# Antibody mutations against a tick BEN domain-containing protein

Target, a BEN domain-containing protein from Ixodidae: MQVHLGSDIHIPADKWQRLIDEPKDTLFVRKAAKAIWGLQNLYNRSITGTACRRYLYKGGGPGTSVKKALTPTKLQALKSAFEQHLEKYPSKVQNTKRRSNVNRYLADMLKVLKR

Starting antibody Fv, numbered sequentially along each chain: VH: EVQLQESGPSLVKPSQTLSLTCSVTGDSGSRLYLSWIRKFPGNKLEYMGYIFFGGTTNYHPSLKSRISITRDTSKNQYYLQLNSVTTEDTATYYCASFLLDVWGAGTTVTVSS VL: DIVLTQSPATLSVTPGDSVSLSCRASQSVRDYLHWYQQKSHESPRLLIKYASTLESGIPSRFSGSGSGTDFTLSINSVETEDFGMYFCQQRLSSPWTFGGGTKLEIK

Backbone model:
């Protein structure tokens, strides 16, 4: 059984059950990323592929871009899922602040993943 | 906090269509996955299906040919339609959140001639 | 379909007794097994999720254990408010299914 997250992105219903029961923002984002991309597809990634966009300012060759961007439709699906998490788990922290942290939580997780 | 309330007829004749409404109030109504569950006489519970806020549905295989779960996004209401009912469809019908941690009060429907 | 068999069907106890209710699955549900209480004229109430995690607001006298196919709901020192029906539910495999229930009643 599959659950639709938007943008034609689906995850298994058993994973969604665990995910939506996660009250912590940081853990939700990490679990959602693993469910949406799969752990293997998160290695050597960055949110925007910043190295690719910024190599125009470097004297280095093509090999200076070592990280591929996260898939935009999957990133949007994660952010849509995060909206459901915000609705289930209100906090004293404003939701605009909580949303602004999503990219940082993703970046931190991606840095820890090595192959 | 989210609150759920079922409404609809308490008596339906065999072969007719059973139609129920779940009204959602509270902070998170527009993003709720909504489930329908029924409890038969004798305390047997059956998970009937759900609707995702984007409109995708999932139905119990034994009901798939007769069931429809729909939503009116402007009214924050969800609908259960069960076609061609028999006396075996007599039950208390509940709407609930996806993880069944929030339930409506339930509405009892008798199918009888 | 995964069949959940609850036993006993009825359990008669005196307030203050400690009791255990059994739920057995026809095949593994891992820890995707949840417990509900339903008192007369009320809707079901979630007690335990994922076999052993106590839902917020549920008294600590309730606990759950087990994994795979064999699960137990325990109530330490039953109170008069605890009498009613108890259901287990699995949410690993579609269709999601409930057990037949155990009635907890006063002796």
């Amino acid at each position: 059984m599959q659950v639709h997250l938007g943008s034609d992105i689906h995850i298994p219903a058993d994973k969604w059950q665990r995910l939506i029961d996660e009250p912590k923002d940081t853990l939700f984002v990490r679990k959602a990323a693993k469910a949406i991309w799969g752990l293997q597809n998160l290695y050597n990634r960055s949110i925007t592929g910043t190295a690719c966009r910024r190599y125009l300012y470097k004297g280095g060759g093509p090999g200076t871009s070592v990280k591929k961007a996260l898939t935009p439709t999957k990133l949007q699906a994660l952010k849509s899922a995060f909206e459901q998490h915000l609705e289930k788990y209100p906090s004293k922290v404003q939701n605009t602040k909580r949303r602004s942290n999503v990219n940082r939580y993703l970046a931190d997780m991606l840095k820890v993943l090595k192959r | 906090e989210v609150q759920l309330q079922e409404s609809g007829p308490s008596l339906v004749k065999p072969s007719q269509t059973l139609s129920l409404t779940c009204s959602v109030t509270g902070d998170s109504g527009s993003r709720l996955y909504l489930s329908w569950i029924r409890k038969f006489p004798g305390n047997k519970l059956e998970y009937m299906g759900y609707i995702f806020f984007g409109g995708t549905t999932n139905y119990h295989p034994s009901l798939k040919s007769r069931i429809s779960i729909t939503r009116d996004t402007s009214k924050n209401q969800y609908y259960l339609q069960l076609n061609s009912v028999t006396t075996e469809d007599t039950a208390t019908y509940y709407c609930a959140s996806f993880l069944l941690d929030v339930w409506g009060a339930g509405t009892t429907v008798t199918v009888s001639s | 379909d995964i069949v959940l068999t609850q036993s006993p069907a009825t359990l008669s106890v005196t307030p203050g007794d400690s009791v255990s209710l059994s739920c057995r699955a026809s095949q593994s549900v891992r820890d995707y097994l949840h417990w509900y209480q339903q008192k007369s004229h009320e809707s079901p109430r979630l007690l335990i999720k994922y076999a052993s995690t106590l839902e917020s607001g549920i008294p600590s006298r309730f606990s759950g254990s087990g994994s795979g196919t064999d699960f137990t709901l325990s109530i330490n020192s039953v109170e008069t408010e605890d009498f009613g029906m108890y259901f287990c539910q699995q949410r690993l495999s579609s269709p999601w299914t409930f057990g037949g229930g155990t009635k907890l009643e006063i002796k």

All structures and binding outcomes here are computed predictions, and none comes from an experiment.

## 1. Heavy Y33K + heavy F52K + heavy F98P + light Y50L

Heavy Y33 rests against target V3, W16 and Q84, heavy F52 against H4 and L5, and heavy F98 against W16. Light Y50 contacts R18 and hydrogen-bonds to D21 and the Q17 backbone.

Predicted affinity decreases sharply, and the starting antibody remains the working design. No reliable binding mode emerges. Removing these aromatic rings probably strips the interface of nonpolar surface, while lysines are costly to bury.

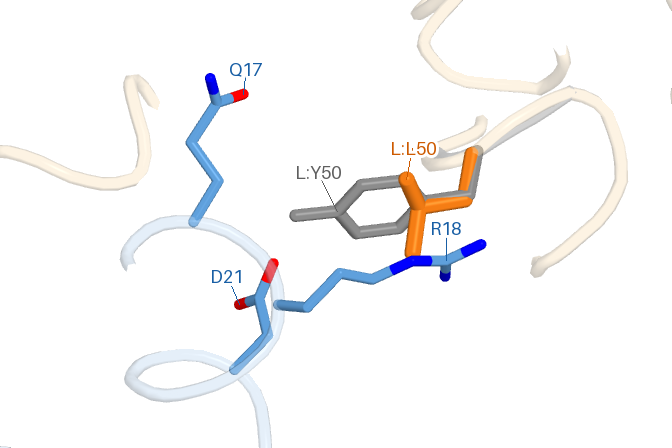
Light Y50L, overlaid on the earlier pose near target Q17, R18 and D21, with the old side chain gray, the new one orange and target residues blue. The close-ups each come from a single predicted structure, whose polar contacts are dashed; some don't hold up in repeat predictions, and the text doesn't count them.

## 2. Heavy Y33F + heavy F52L + heavy L99G + light L92F

Heavy Y33 and F52 again cover the target's N-terminal strand. Heavy L99 lies against target Q17 and I20, and light L92 grazes D14.

The mutant shows a large decrease in predicted affinity and is discarded. Its placement is uncertain. Glycine may leave a gap and loosen CDR-H3, but the other mutations could also contribute.

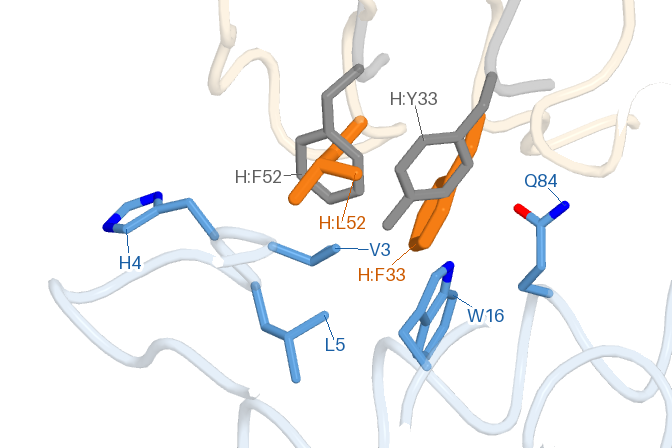
Heavy Y33F + heavy F52L beside target V3, H4, L5, W16 and Q84.

## 3. Heavy Y50W + heavy L99N

Heavy Y50, in CDR-H2, hydrogen-bonds to the backbone of target Q2. Heavy L99, in CDR-H3, meets helical residues Q17 and I20.

Predicted affinity increases, making this the working design. Heavy W50 trades the hydrogen bond for contact with M1, while heavy N99 hydrogen-bonds to D21 and the Q17 backbone. An amide plausibly suits this partly polar helix face, although the mutations are not tested separately. The gain comes despite light K49 losing its salt bridge to D21, and heavy D27 and D101 lying near acidic E87 and D21, respectively.

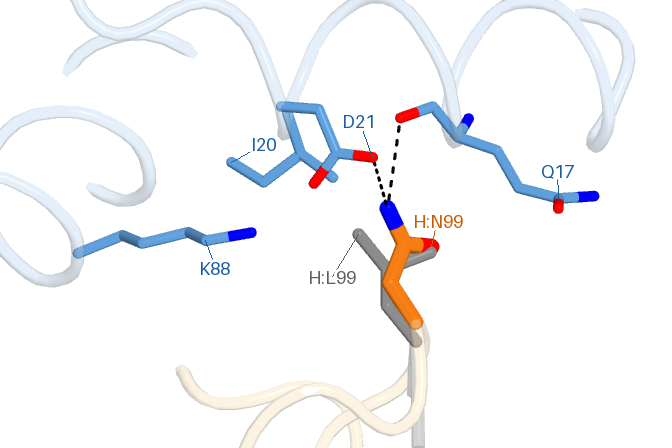
Heavy L99N with target Q17, I20, D21 and K88.

## 4. Heavy S30P + heavy R31Y + light Y32F + light S94A

In CDR-H1, S30 brushes target E87 and R31 leans on Q84. Light Y32 contacts D14, Q17 and R18 and hydrogen-bonds to the D14 backbone. Light S94 just reaches M1.

Together these mutations increase predicted affinity, and all are carried forward. The heavy P30 backbone hydrogen-bonds to Q84, and heavy F98 and N99 gain contact with I20. Light F32 stays against D14 and Q17 without the hydroxyl, while heavy Y31 and light A94 touch the target only lightly. Proline may steady CDR-H1, but its contribution is not isolated.

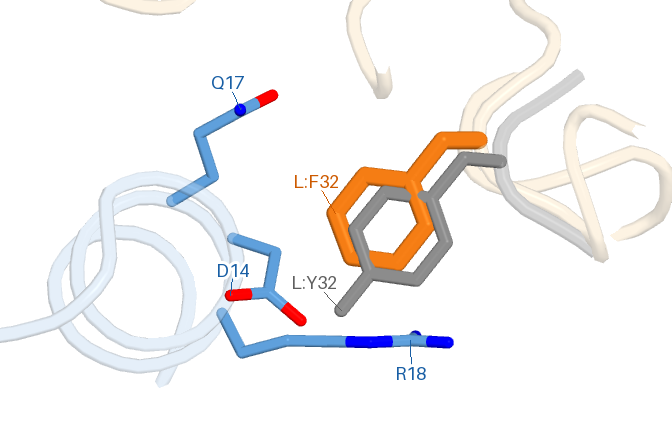
Light Y32F beside target D14, Q17 and R18.

## 5. Heavy D27V + heavy F98W

Heavy D27 in CDR-H1 grazes target E87. Heavy F98 in CDR-H3 nestles among V3, W16, Q17 and I20.

Predicted affinity is essentially unchanged, so the working design stays. Heavy V27 rests against E87, and heavy W98 keeps the old contacts except I20. Heavy W50 and F52 gain V3, and heavy Y33 gains Q84. However, Y33 loses V3 and its hydrogen bond to the H4 backbone, and heavy L32 loses W16. These gains and losses seem to cancel.

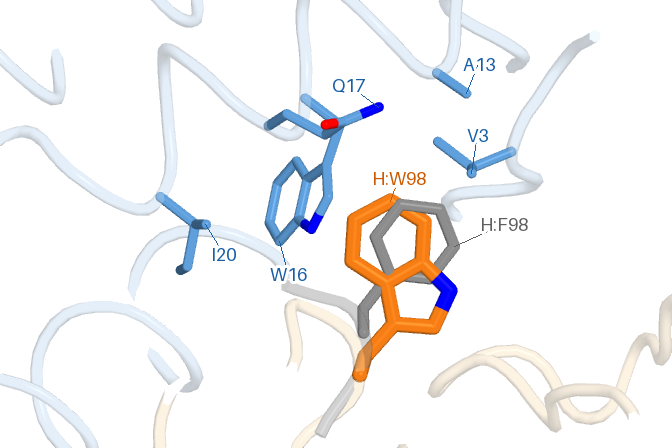
Heavy F98W among target V3, A13, W16, Q17 and I20.

## 6. Light R30K + light D31W

These CDR-L1 neighbors form salt bridges, R30 with target D14 and D31 with target R18.

A steep decrease in predicted affinity rules the mutant out, and the model cannot place it reliably. Lysine retains the positive charge, whereas tryptophan replaces a small anion with a bulky neutral ring. Losing the partner for R18 is therefore the likelier cause, though unproven.

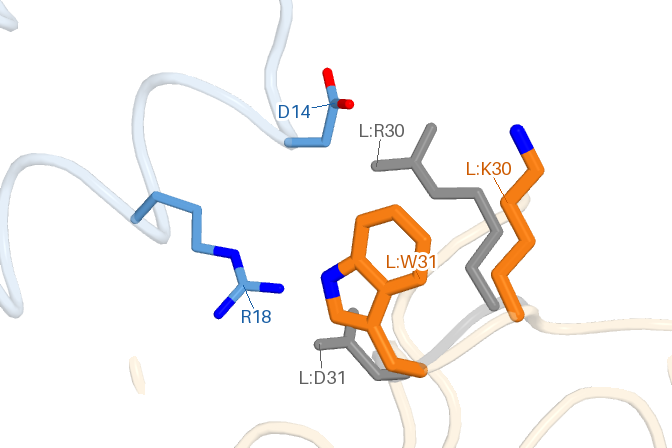
Light R30K + light D31W, overlaid on the earlier pose near target D14 and R18.

## 7. Heavy W50T + heavy F98W + light D31E + light R91Q

Heavy W50 skims target M1, Q2 and V3, and heavy F98 occupies the patch around W16. Light D31 pairs with R18. Light R91, in CDR-L3, hydrogen-bonds to Q17 through both backbone and side chain.

Predicted affinity decreases greatly, and none of these mutations is kept. No dependable complex is obtained. Because heavy F98W was tolerated in mutant 5, suspicion falls on the others, which may weaken the hold on Q17, misalign a salt bridge or uncover the N-terminus.

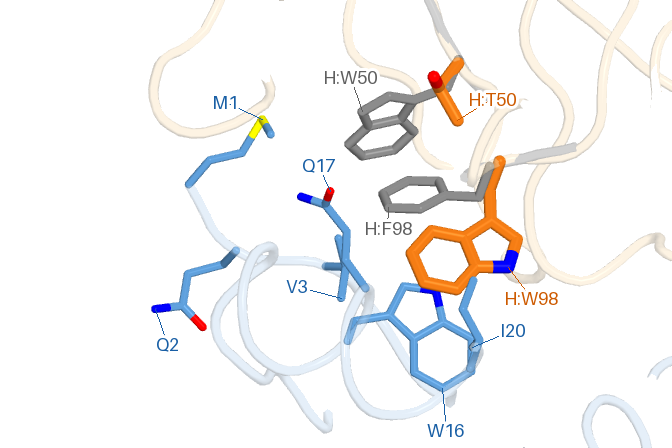
Heavy W50T + heavy F98W, overlaid on the earlier pose near target M1, Q2, V3, W16, Q17 and I20.

## 8. Heavy F52M + light Y50L

Heavy F52 covers target strand residues H4 and L5. Light Y50, in CDR-L2, lies along R18 and D21 and hydrogen-bonds to Q17 and D21.

The result is a large decrease in predicted affinity, so the working design stands. The antibody docks differently, with heavy M52 against Q76 and K79 and light L50 against E87 and K88. Both replacements lack a flat ring, and leucine cannot form tyrosine's side-chain hydrogen bonds, which may explain why the original arrangement is lost.

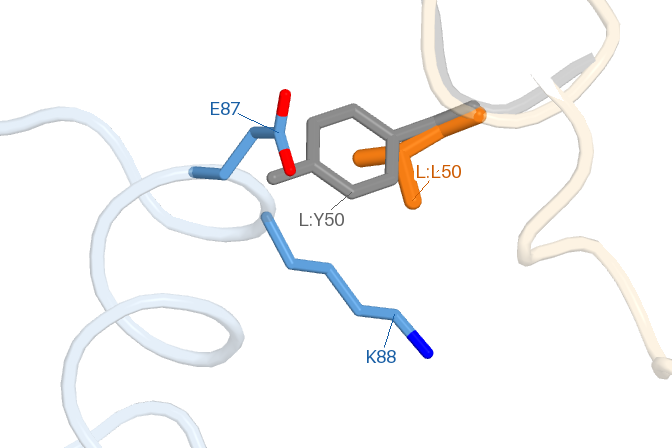
Light Y50L near target E87 and K88, with the old binder overlaid on the new pose.

## 9. Heavy G29Y + heavy D101L + light K49R + light R91H

The backbone of heavy G29 hydrogen-bonds to target E87. Heavy D101 forms a salt bridge with K88 but also lies near acidic D21, which light framework residue K49 grazes. Light R91 holds Q17.

Predicted affinity decreases steeply, and the mutant is set aside without a trustworthy binding mode. Tyrosine may crowd a site that glycine fits closely. Leucine would relieve repulsion from D21 but forfeit the K88 salt bridge, and histidine lacks arginine's reach.

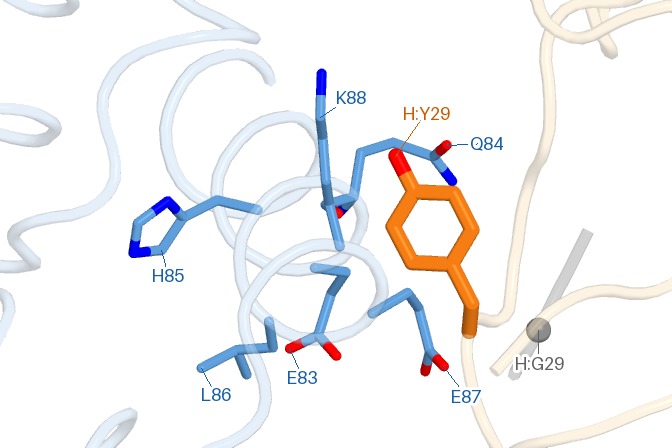
Heavy G29Y, overlaid on the earlier pose near target E83, Q84, H85, L86, E87 and K88.

## 10. Heavy G29A + heavy Y31I + heavy L32I + heavy D101P

In CDR-H1, G29 hydrogen-bonds to target E87, Y31 brushes Q84, and L32 contacts W16 and Q84, with a backbone hydrogen bond to the latter. Heavy D101 pairs with K88.

This combination is rejected after a large decrease in predicted affinity. Its geometry is uncertain, but replacing glycine and adding beta-branched residues could distort a loop that binds through its backbone. As in mutant 9, the charge partner for K88 also disappears.

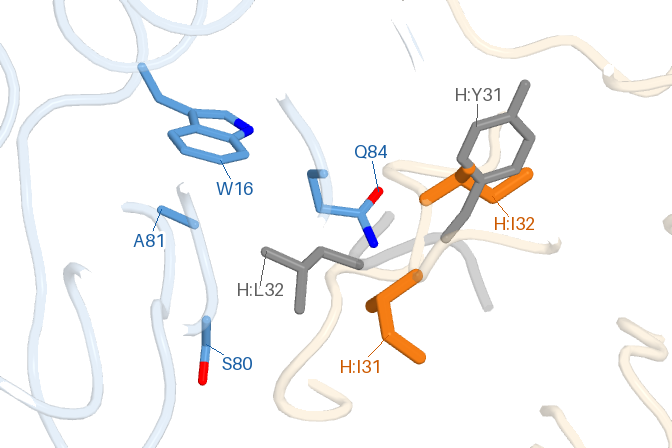
Heavy Y31I + heavy L32I, overlaid on the earlier pose near target W16, S80, A81 and Q84.

## 11. Heavy P30S + light F32N

Heavy P30 makes a backbone hydrogen bond to target Q84, and light F32 lies against D14 and Q17.

Predicted affinity decreases, so proline and phenylalanine stay. The restored heavy S30 only grazes E83 and E87, without the bond to Q84. Light N32 hydrogen-bonds to D14 but gives up the ring's packing. The new bond apparently cannot repay these losses.

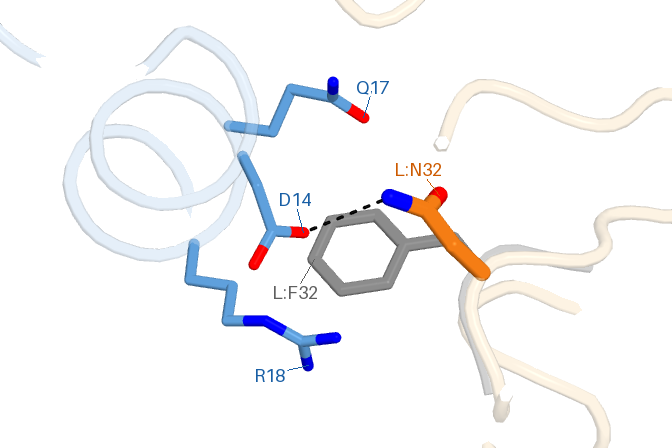
Light F32N beside target D14, Q17 and R18.

## 12. Heavy F98I + light F32S

Heavy F98 contacts target V3, W16, Q17 and I20, while light F32 covers D14 and Q17 on the same helix.

Here predicted affinity decreases sharply, leaving the working design unchanged. The mutant has no well-defined placement. Both sites probably prefer aromatic surface, since phenylalanine and tryptophan are tolerated at heavy 98, and tyrosine and phenylalanine at light 32.

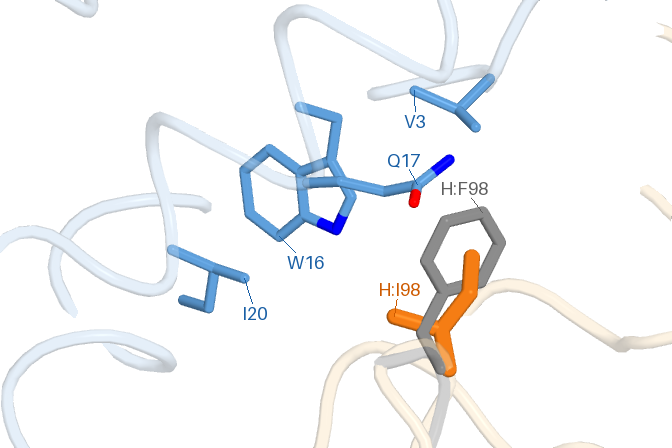
Heavy F98I among target V3, W16, Q17 and I20.

## 13. Heavy Y31Q + light K49W

Both original residues make only glancing contact, heavy Y31 with target Q84 and light K49 with D21.

Predicted affinity decreases greatly, no reliable complex is found, and the mutant is dropped. Such light contacts do not explain the loss. Tryptophan might crowd the interface or remove useful positive charge near D21.

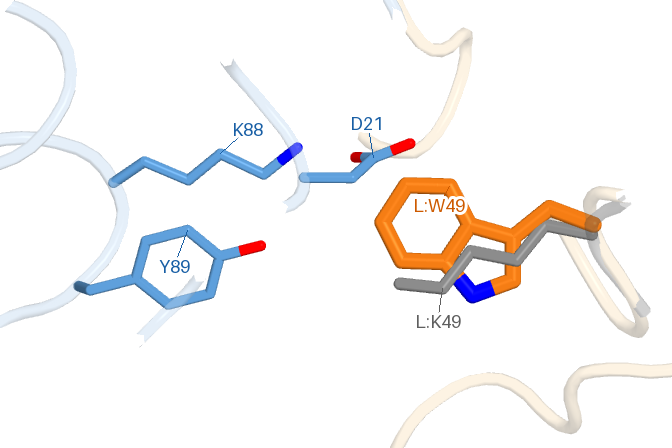
Light K49W, overlaid on the earlier pose near target D21, K88 and Y89.

## 14. Heavy S28N + light W96Y

Heavy S28 in CDR-H1 sits against target E87, and light W96 in CDR-L3 against M1.

A decrease in predicted affinity leaves the working design in place. Heavy N28 only brushes E87, while light Y96 retains M1. Light Y50 gains packing with Q17, but heavy F98 and N99 both lose I20. A small shift in the fit may thus cost nonpolar contact away from the mutated sites.

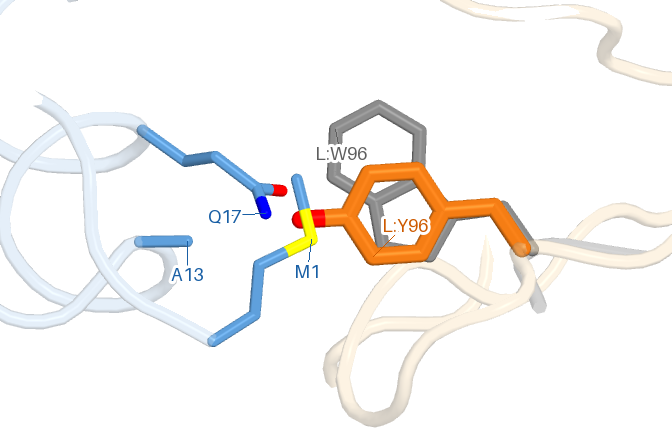
Light W96Y near target M1, A13 and Q17.

## 15. Heavy G26S + heavy L34W

Neither of these CDR-H1 residues makes persistent contact with the target.

Predicted affinity increases, and both mutations enter the working design. Heavy S26 now meets target E87, the heavy D27 backbone hydrogen-bonds to it, and heavy Y31 settles against Q84 and E87, although heavy L32 loses its packing with Q84. Heavy W34 still makes no lasting target contact, so any effect is probably indirect, perhaps through supporting the loop.

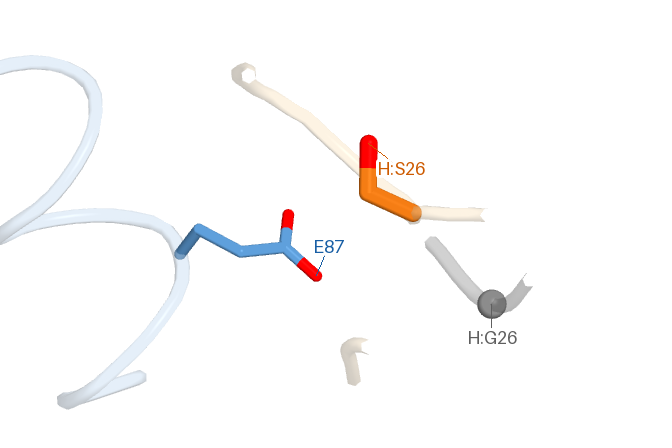
Heavy G26S beside target E87.

## The resulting design

Mutant 15 is the best overall, with a confidently modelled interface and a large increase in predicted affinity over the start. It carries heavy G26S + S30P + R31Y + L34W + Y50W + L99N and light Y32F + S94A.

Final sequence: VH: EVQLQESGPSLVKPSQTLSLTCSVTSDSGPYLYWSWIRKFPGNKLEYMGWIFFGGTTNYHPSLKSRISITRDTSKNQYYLQLNSVTTEDTATYYCASFNLDVWGAGTTVTVSS VL: DIVLTQSPATLSVTPGDSVSLSCRASQSVRDFLHWYQQKSHESPRLLIKYASTLESGIPSRFSGSGSGTDFTLSINSVETEDFGMYFCQQRLSAPWTFGGGTKLEIK

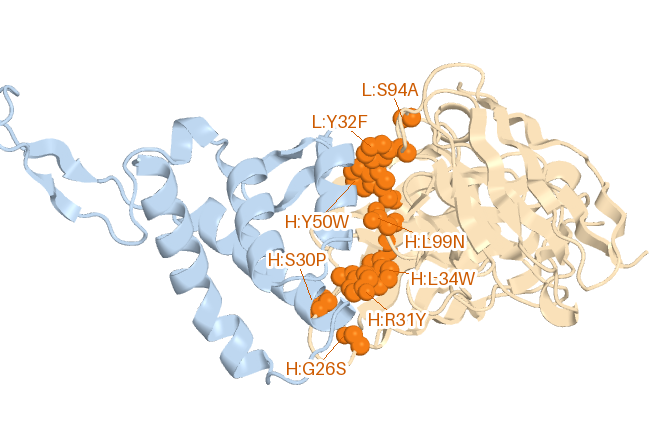
The final complex, with the target pale blue, the binder pale orange and side chains that differ from the start as orange spheres.

## What the target wants

The predictions favor aromatic side chains over the target's N-terminal strand and the helix bearing W16. Heavy Y33 and F52 cover V3 through G6, heavy F98 fills the patch formed by V3, W16, Q17 and I20, light F32 lies across D14, Q17 and R18, and light W96 meets M1.

The polar face of that helix favors matched partners: heavy N99 and light Y50 to hydrogen-bond with Q17 and D21, light R91 for Q17, a cation at light 30 for D14, and an anion at light 31 for R18. On the other helix, E87 favors backbone hydrogen bonds from heavy 27 to 29, with small residues at 28 and 29. Heavy L32 supplies a backbone bond to Q84, and heavy D101 pairs with K88.

Since the mutations come in groups, these preferences remain inferences. The predictions argue against replacing the central rings with nonaromatic side chains, removing the partners of R18 and K88, or adding bulk at heavy 29 or light 49.